Target, an archaeal cytidylate kinase: MIITVSGMIGSGKSTLGKGIAKRFNIDYISIGDVMRRMAEEMNMTLNQFSEYAETHPEIDKKIDHLQKKRIKKAKNCVVDGRLSAYFATNPDLRIWLNAPLKVRAKRVASRDNISVKEAIDRIIERERSERKRYKSIYNIDLDDLSIYDLVINTGIFDVDATINIASNAIENLNRN

Starting antibody Fv: VH: DVQLQESGPSLVKPSQTLSLTCSVTGDSKRFGFWSWIRKFPGNRLEYMGYVFFGDFIYYNPSLKSRISITRDTSKNQYYLDLNSVTTEDTATYYCANGIVQYWGQGTLVTVSA VL: DIVLTQSPATLSVTPGNSVSLSCRASQSISKFLHWYQQKSHESPRLLIKFVSELQSGIPSRFSGSGSGTDFTLSINSVETEDFGMYFCQQLKKSPYTFGGGTKLEIK

This is the structural model for those sequences.
Amino acid sequence: MIITVSGMIGSGKSTLGKGIAKRFNIDYISIGDVMRRMAEEMNMTLNQFSEYAETHPEIDKKIDHLQKKRIKKAKNCVVDGRLSAYFATNPDLRIWLNAPLKVRAKRVASRDNISVKEAIDRIIERERSERKRYKSIYNIDLDDLSIYDLVINTGIFDVDATINIASNAIENLNRN
Amino acid sequence: DVQLQESGPSLVKPSQTLSLTCSVTGDSKRFGFWSWIRKFPGNRLEYMGYVFFGDFIYYNPSLKSRISITRDTSKNQYYLDLNSVTTEDTATYYCANGIVQYWGQGTLVTVSA
Amino acid sequence: DIVLTQSPATLSVTPGNSVSLSCRASQSISKFLHWYQQKSHESPRLLIKFVSELQSGIPSRFSGSGSGTDFTLSINSVETEDFGMYFCQQLKKSPYTFGGGTKLEIK
């Protein structure tokens, strides 16, 4: 069982991914955590790391390679990552999380103890960098949601509701 | 908090291989981004290369095929081998974390007959 | 390779005065520039990351500015402990080259 969870910054990806992993007793793999670790070792913020990666395509390719290896080793997992839907081999379900910018900015502001205005600026800059990089490196349009099996608006559904919706979708895949 | 210590010979003869070890303490993580830098007499710094995630390696083209950077994750150690040294390879050698956030103490290596 | 040119090569200053050190890149490096200080018989230490971000533990009399190709390290009211070598490094493109350095010395 391989489930991918992708989505906009501040849309609740890690919360859903952990919730699914716990409910189905499968591994949780966070590509965001890999990126945060790399940025920390380079003494960069995530925004600086994103801009750095724009001229170092080997960074994104290495992350992709690590993702594929971890999925193969785990066999049963939820993968939380922006490009996981593209790079996971034959996932059973591809989930995208969406929410309005203001909702996402409030979540980021609360999480990081910053103003909502600053959270908006950080989200816009990170998403701009990611769109540019993934289009340039992989010819992937992040705004094209056609590959996803399930899109959930977490501006309407809270954490428990989102986990329940996703879990029900997963249970219907394994129906006997 | 990361601490770095270089070790190896202080004197190497021309045409031999210069081999240095960097020992790292305070880093419990498997994601390693480790660099080697050298400082020549006259204060010129040269970025030699790095190892990143153990498998992603970069070497400065100026060192051509003479350089090798490897690691032993079980010992938390990183190694520099520089083949076929000449007196022009006399320098203080530093290991460093990242592209460079933390520097080791440095070790002077003299290449002399 | 991106060449970084530091000027002047040597800067003599009386303690208490302010100075500026220049680093110029052969092509745009955006804000991917670090400044290092190296005192005699010490390892280099990171002063400023990404042009203007002061590294933890570095006195506020140090500051940095610039973007693109022209960068400046400023020291407001130089102290005797500030004398030594100063290097810039670009992080935009491998190899991550260094400038030739500026020696800050007592006048």

The site was largely helical. The heavy chain covered target V34, M38, M42 and L66 and formed a salt bridge with K62, while the light chain met target residues from N43 to H56. Numbering is sequential along each chain. All structures and outcomes here were computed, and none was measured. Each variant was compared with the parent sequence, the best design up to that point.

## Variant 1: heavy-chain F33Y + I99A

Both original residues lay against target M42, and the F33 backbone hydrogen-bonded to target E41. Predicted binding was essentially unchanged, and the parent sequence stayed. Both replacements still reached M42, suggesting some latitude in side-chain size, although the bond to E41 disappeared.

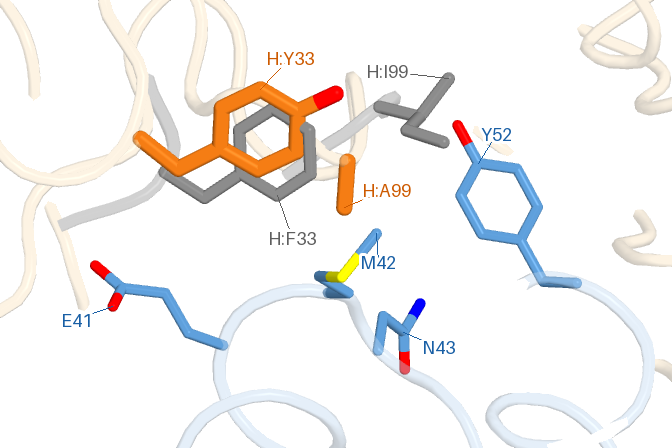
Heavy-chain F33Y + I99A, with old side chains gray, new ones orange, and target E41, M42, N43 and Y52 blue. The close-ups each come from a single predicted structure, whose polar contacts are dashed; the text counts only contacts that most of the models share.

## Variant 2: heavy-chain F33Y + light-chain S30D

The same change beside target E41 and M42 was paired with one at light-chain S30, a hydrogen-bond partner of target E51. The variant ranked lower and was dropped. It gave no reliable pose, but aspartate may have repelled E51.

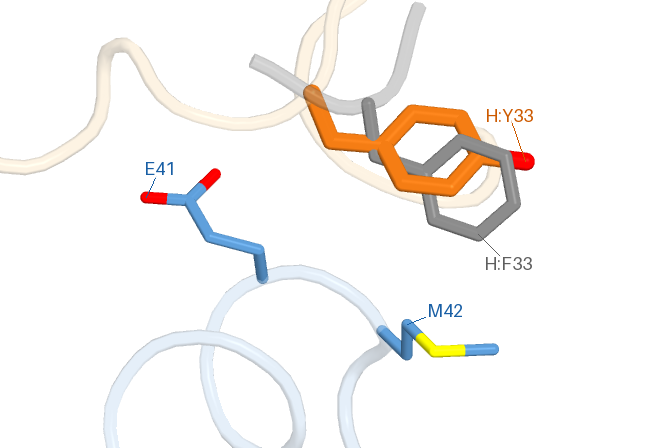
Heavy-chain F33Y beside target E41 and M42.

## Variant 3: heavy-chain F53Y

F53, in CDR-H2, rested on target M38, K62 and L66. Computed binding held about level, and the change was not kept. Tyrosine retained the M38 and L66 contacts, so the ring probably served much as before.

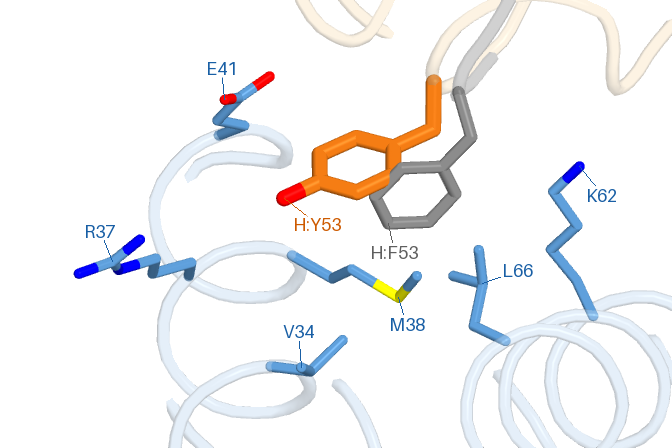
Heavy-chain F53Y among target V34, R37, M38, E41, K62 and L66.

## Variant 4: light-chain K92R

K92, in CDR-L3, leaned on target T55, and its backbone hydrogen-bonded to target T55 and H56. Predicted binding was improved, and K92R entered the parent sequence. Arginine kept the T55 contacts and engaged target E51 through both a salt bridge and a hydrogen bond to its backbone. The branched guanidinium group, which can serve several acceptors at once, likely explained the gain.

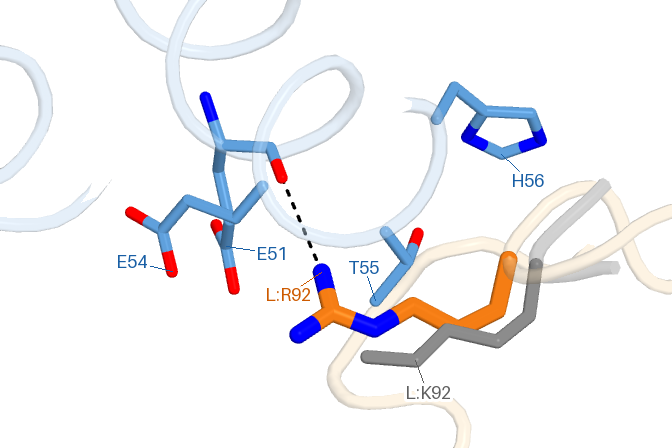
Light-chain K92R with target E51, E54, T55 and H56.

## Variant 5: heavy-chain F52R

F52, in CDR-H2, nestled against target M38, E41 and M42. Computed binding went down sharply, so phenylalanine stayed. The complex could not be modelled with confidence, plausibly because a charged group was a poor substitute for a ring between two methionines.

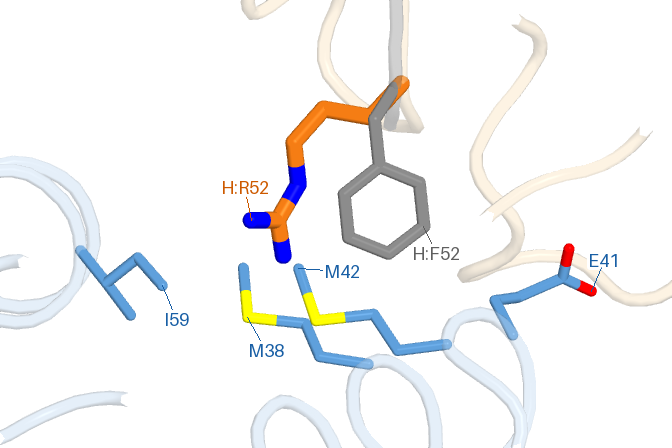
Heavy-chain F52R, overlaid on the parent's pose, with target M38, E41, M42 and I59.

## Variant 6: heavy-chain I57Y + light-chain F32G

Heavy-chain I57 only grazed target K62, whereas light-chain F32, in CDR-L1, pressed against target E51 and Y52. The pair was computed to be strongly unfavorable and was discarded. No dependable structure emerged. Losing the F32 ring was the likelier cause, though neither change was tested alone.

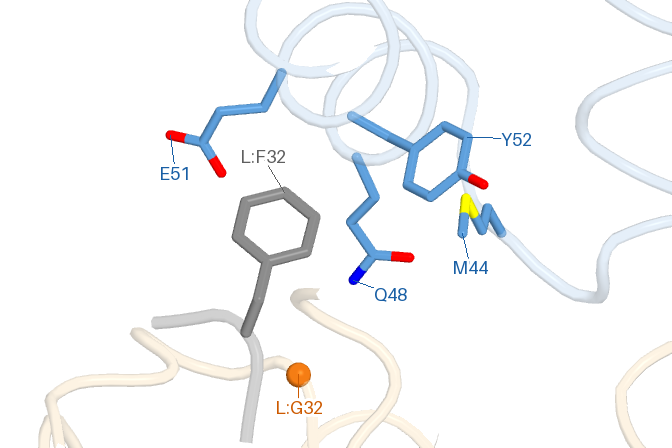
Light-chain F32G near target M44, Q48, E51 and Y52.

## Variant 7: heavy-chain K29R

K29, in CDR-H1, made only glancing contact with target E41. The variant ranked about level and was not adopted. Arginine remained just as peripheral, and new contacts elsewhere, such as heavy-chain F56 with target E58, brought no evident benefit.

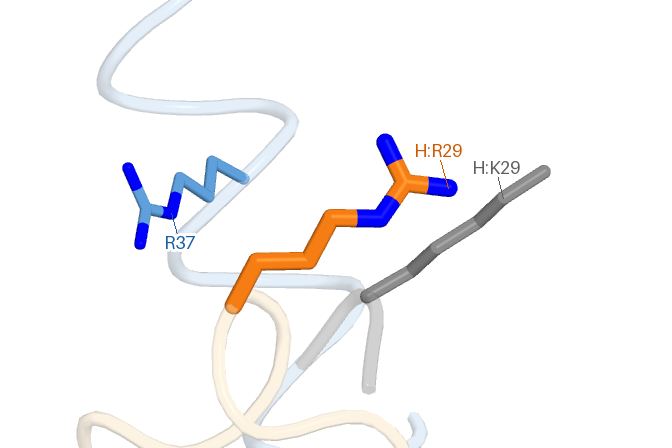
Heavy-chain K29R with target R37.

## Variant 8: light-chain K49Y

The framework residue K49 sat against target N43 and hydrogen-bonded to it. The modelled interaction got much weaker, and lysine was retained. With no trustworthy pose, the cause remained uncertain: a rigid ring may have crowded this target loop, or the positive charge may have mattered.

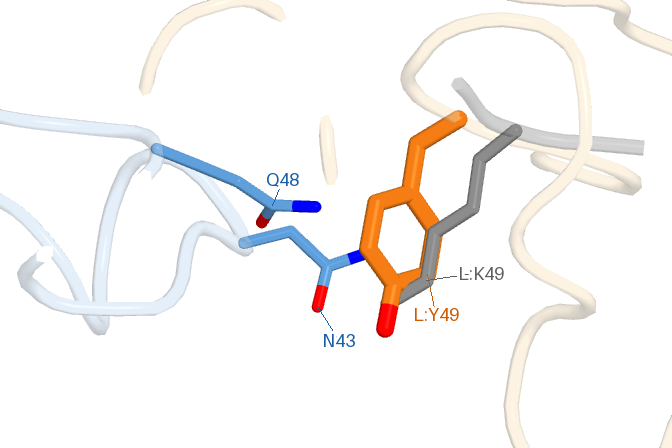
Light-chain K49Y beside target N43 and Q48.

## Variant 9: light-chain S30G + F32Y

S30 hydrogen-bonded to target E51, while F32 covered target E51 and Y52. Predicted binding was greatly reduced, leaving the parent sequence in place. Glycine made no stable contact, and tyrosine kept only Y52. Light-chain R92 also lost its bonds to target E51 and T55. New heavy-chain hydrogen bonds apparently could not offset the unravelling around E51, which could not be assigned to either change alone.

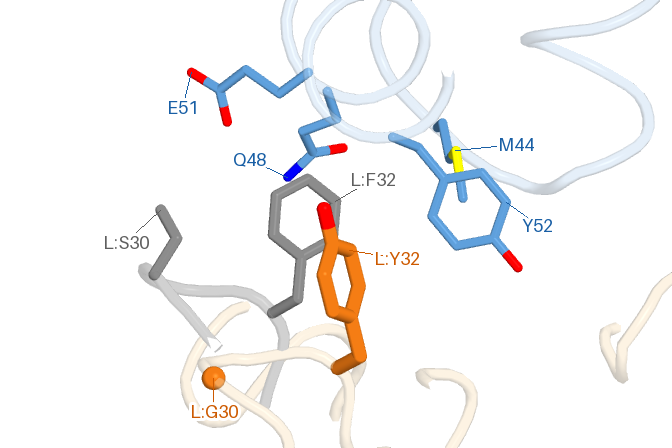
Light-chain S30G + F32Y with target M44, Q48, E51 and Y52.

## Variant 10: heavy-chain I99Y + light-chain F32V

Heavy-chain I99, in CDR-H3, now just brushed target Y52, and light-chain F32 still lay on target E51 and Y52. This variant ranked far lower and was set aside. Its pose was uncertain. Valine may have been too short to replace the ring, or tyrosine too bulky for position 99.

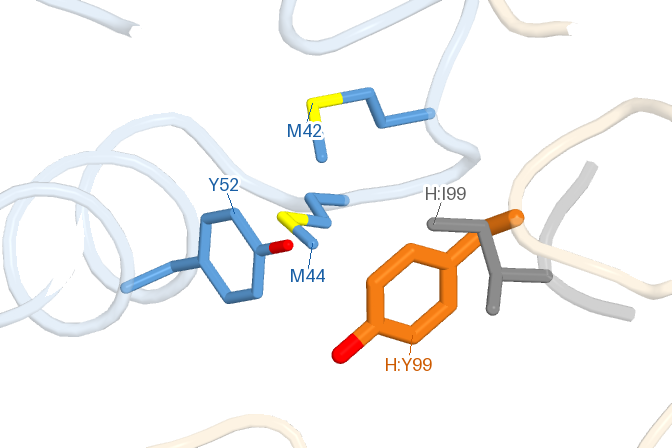
Heavy-chain I99Y near target M42, M44 and Y52.

## Variant 11: heavy-chain F53Y

This change recurred in the parent sequence carrying light-chain R92, where heavy-chain F53 contacted target V34. Predicted binding was again about unchanged, and F53 stayed. Tyrosine merely skimmed target R37, suggesting that this position could shift partners at little cost.

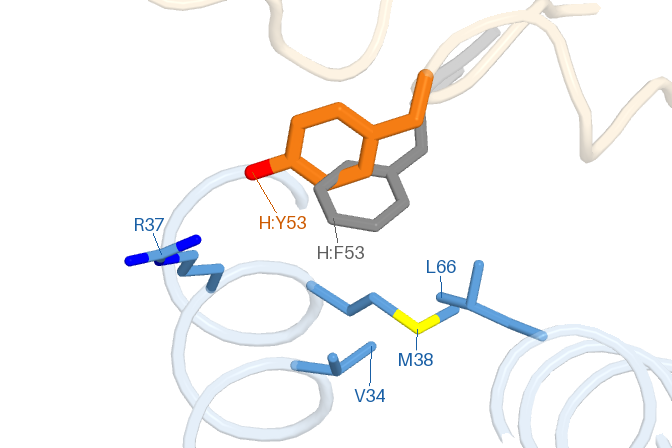
Heavy-chain F53Y with target V34, R37, M38 and L66.

## Variant 12: heavy-chain F53L + light-chain R92S

Heavy-chain F53 touched target V34, and light-chain R92 held target E51 and T55. Computed binding went down, and neither change was kept. Leucine scarcely reached target L66, while serine offered only a backbone hydrogen bond to target H56. Light-chain S30 also let go of E51. Losing the E51 bonds was the likely cause, consistent with variant 4, although F53L may have contributed.

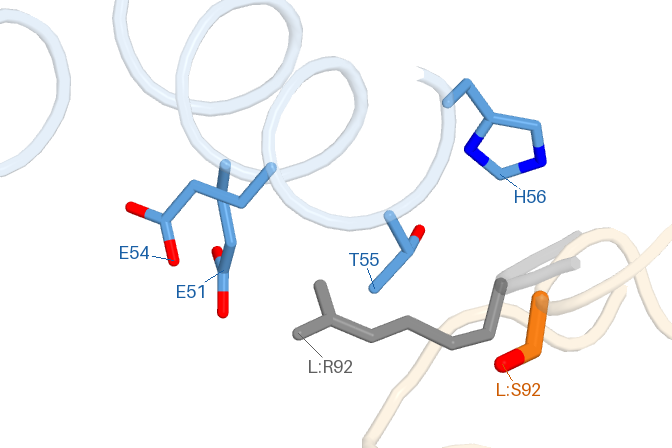
Light-chain R92S with target E51, E54, T55 and H56.

## Variant 13: light-chain L91F

L91, in CDR-L3, had only marginal contact with target Y52 and H56. The change was computed to be favorable and was carried forward. Phenylalanine settled against target M44 and Y52, probably filling hydrophobic space that leucine had left open. Heavy-chain contacts shifted too, with F52 reaching target I59.

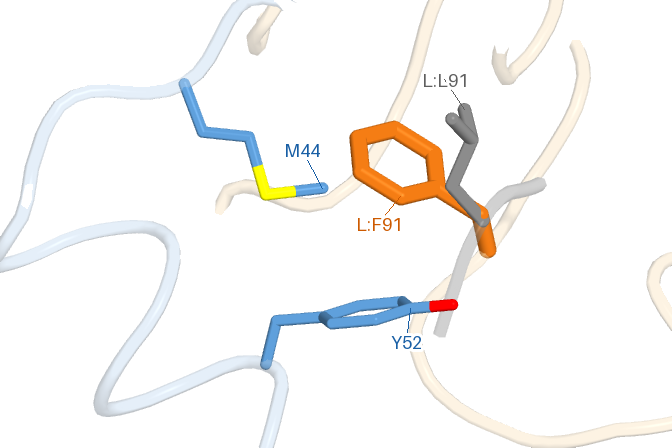
Light-chain L91F beside target M44 and Y52.

## Variant 14: heavy-chain F33A + light-chain K93Y

Heavy-chain F33 rested on target M42, while light-chain K93 hardly met target H56. The modelled interaction got stronger, and both changes were kept. Alanine formed a backbone-to-backbone hydrogen bond with target E41, and tyrosine lay against target T55. Heavy-chain Y50 gained contact with target M42 and a hydrogen bond to target Y52, perhaps using room vacated by F33, though neither change could be credited alone. Light-chain K49 lost its hydrogen bond to target N43, so that bond alone probably did not explain variant 8.

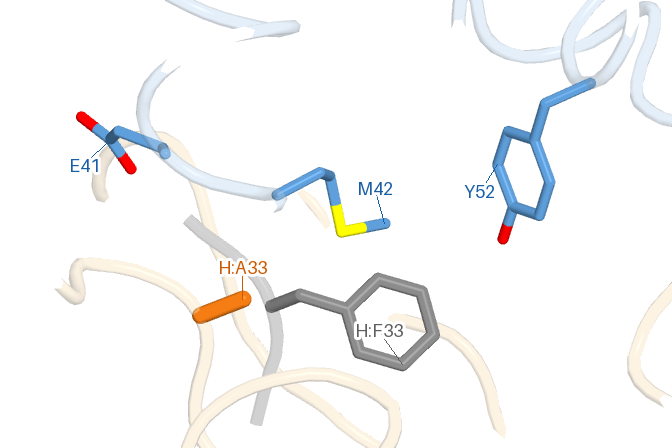
Heavy-chain F33A with target E41, M42 and Y52.

## The resulting design

The best design combined heavy-chain F33A with light-chain L91F + K92R + K93Y and ranked far higher than the start.

Its sequence: VH: DVQLQESGPSLVKPSQTLSLTCSVTGDSKRFGAWSWIRKFPGNRLEYMGYVFFGDFIYYNPSLKSRISITRDTSKNQYYLDLNSVTTEDTATYYCANGIVQYWGQGTLVTVSA VL: DIVLTQSPATLSVTPGNSVSLSCRASQSISKFLHWYQQKSHESPRLLIKFVSELQSGIPSRFSGSGSGTDFTLSINSVETEDFGMYFCQQFRYSPYTFGGGTKLEIK

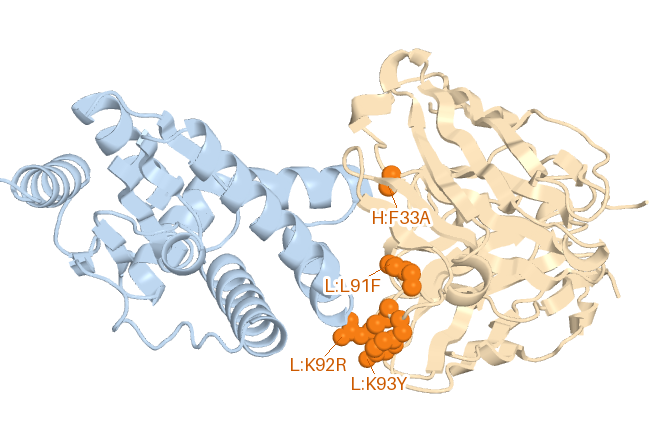
The final complex, with the target pale blue, the binder pale orange and the changed side chains as orange spheres.

## What the predictions favored

The predictions favored a light chain gathered around target E51 and Y52: serine at 30 and arginine at 92 to bond with E51, and phenylalanines at 32 and 91 to cover Y52. Light-chain Y96 added hydrogen bonds to target Y52 and H56 but was never varied.

On the heavy chain, they favored phenylalanine at 52 against target M38 and M42, while position 53 accepted phenylalanine or tyrosine. A small heavy-chain A33 and an aromatic light-chain Y93 were favored as a pair.

The clearest changes to avoid were arginine at heavy-chain 52 and tyrosine at light-chain 49. Every variant replacing light-chain S30, F32 or R92 also ranked lower, always alongside a second change, which argued for preserving the contacts around target E51.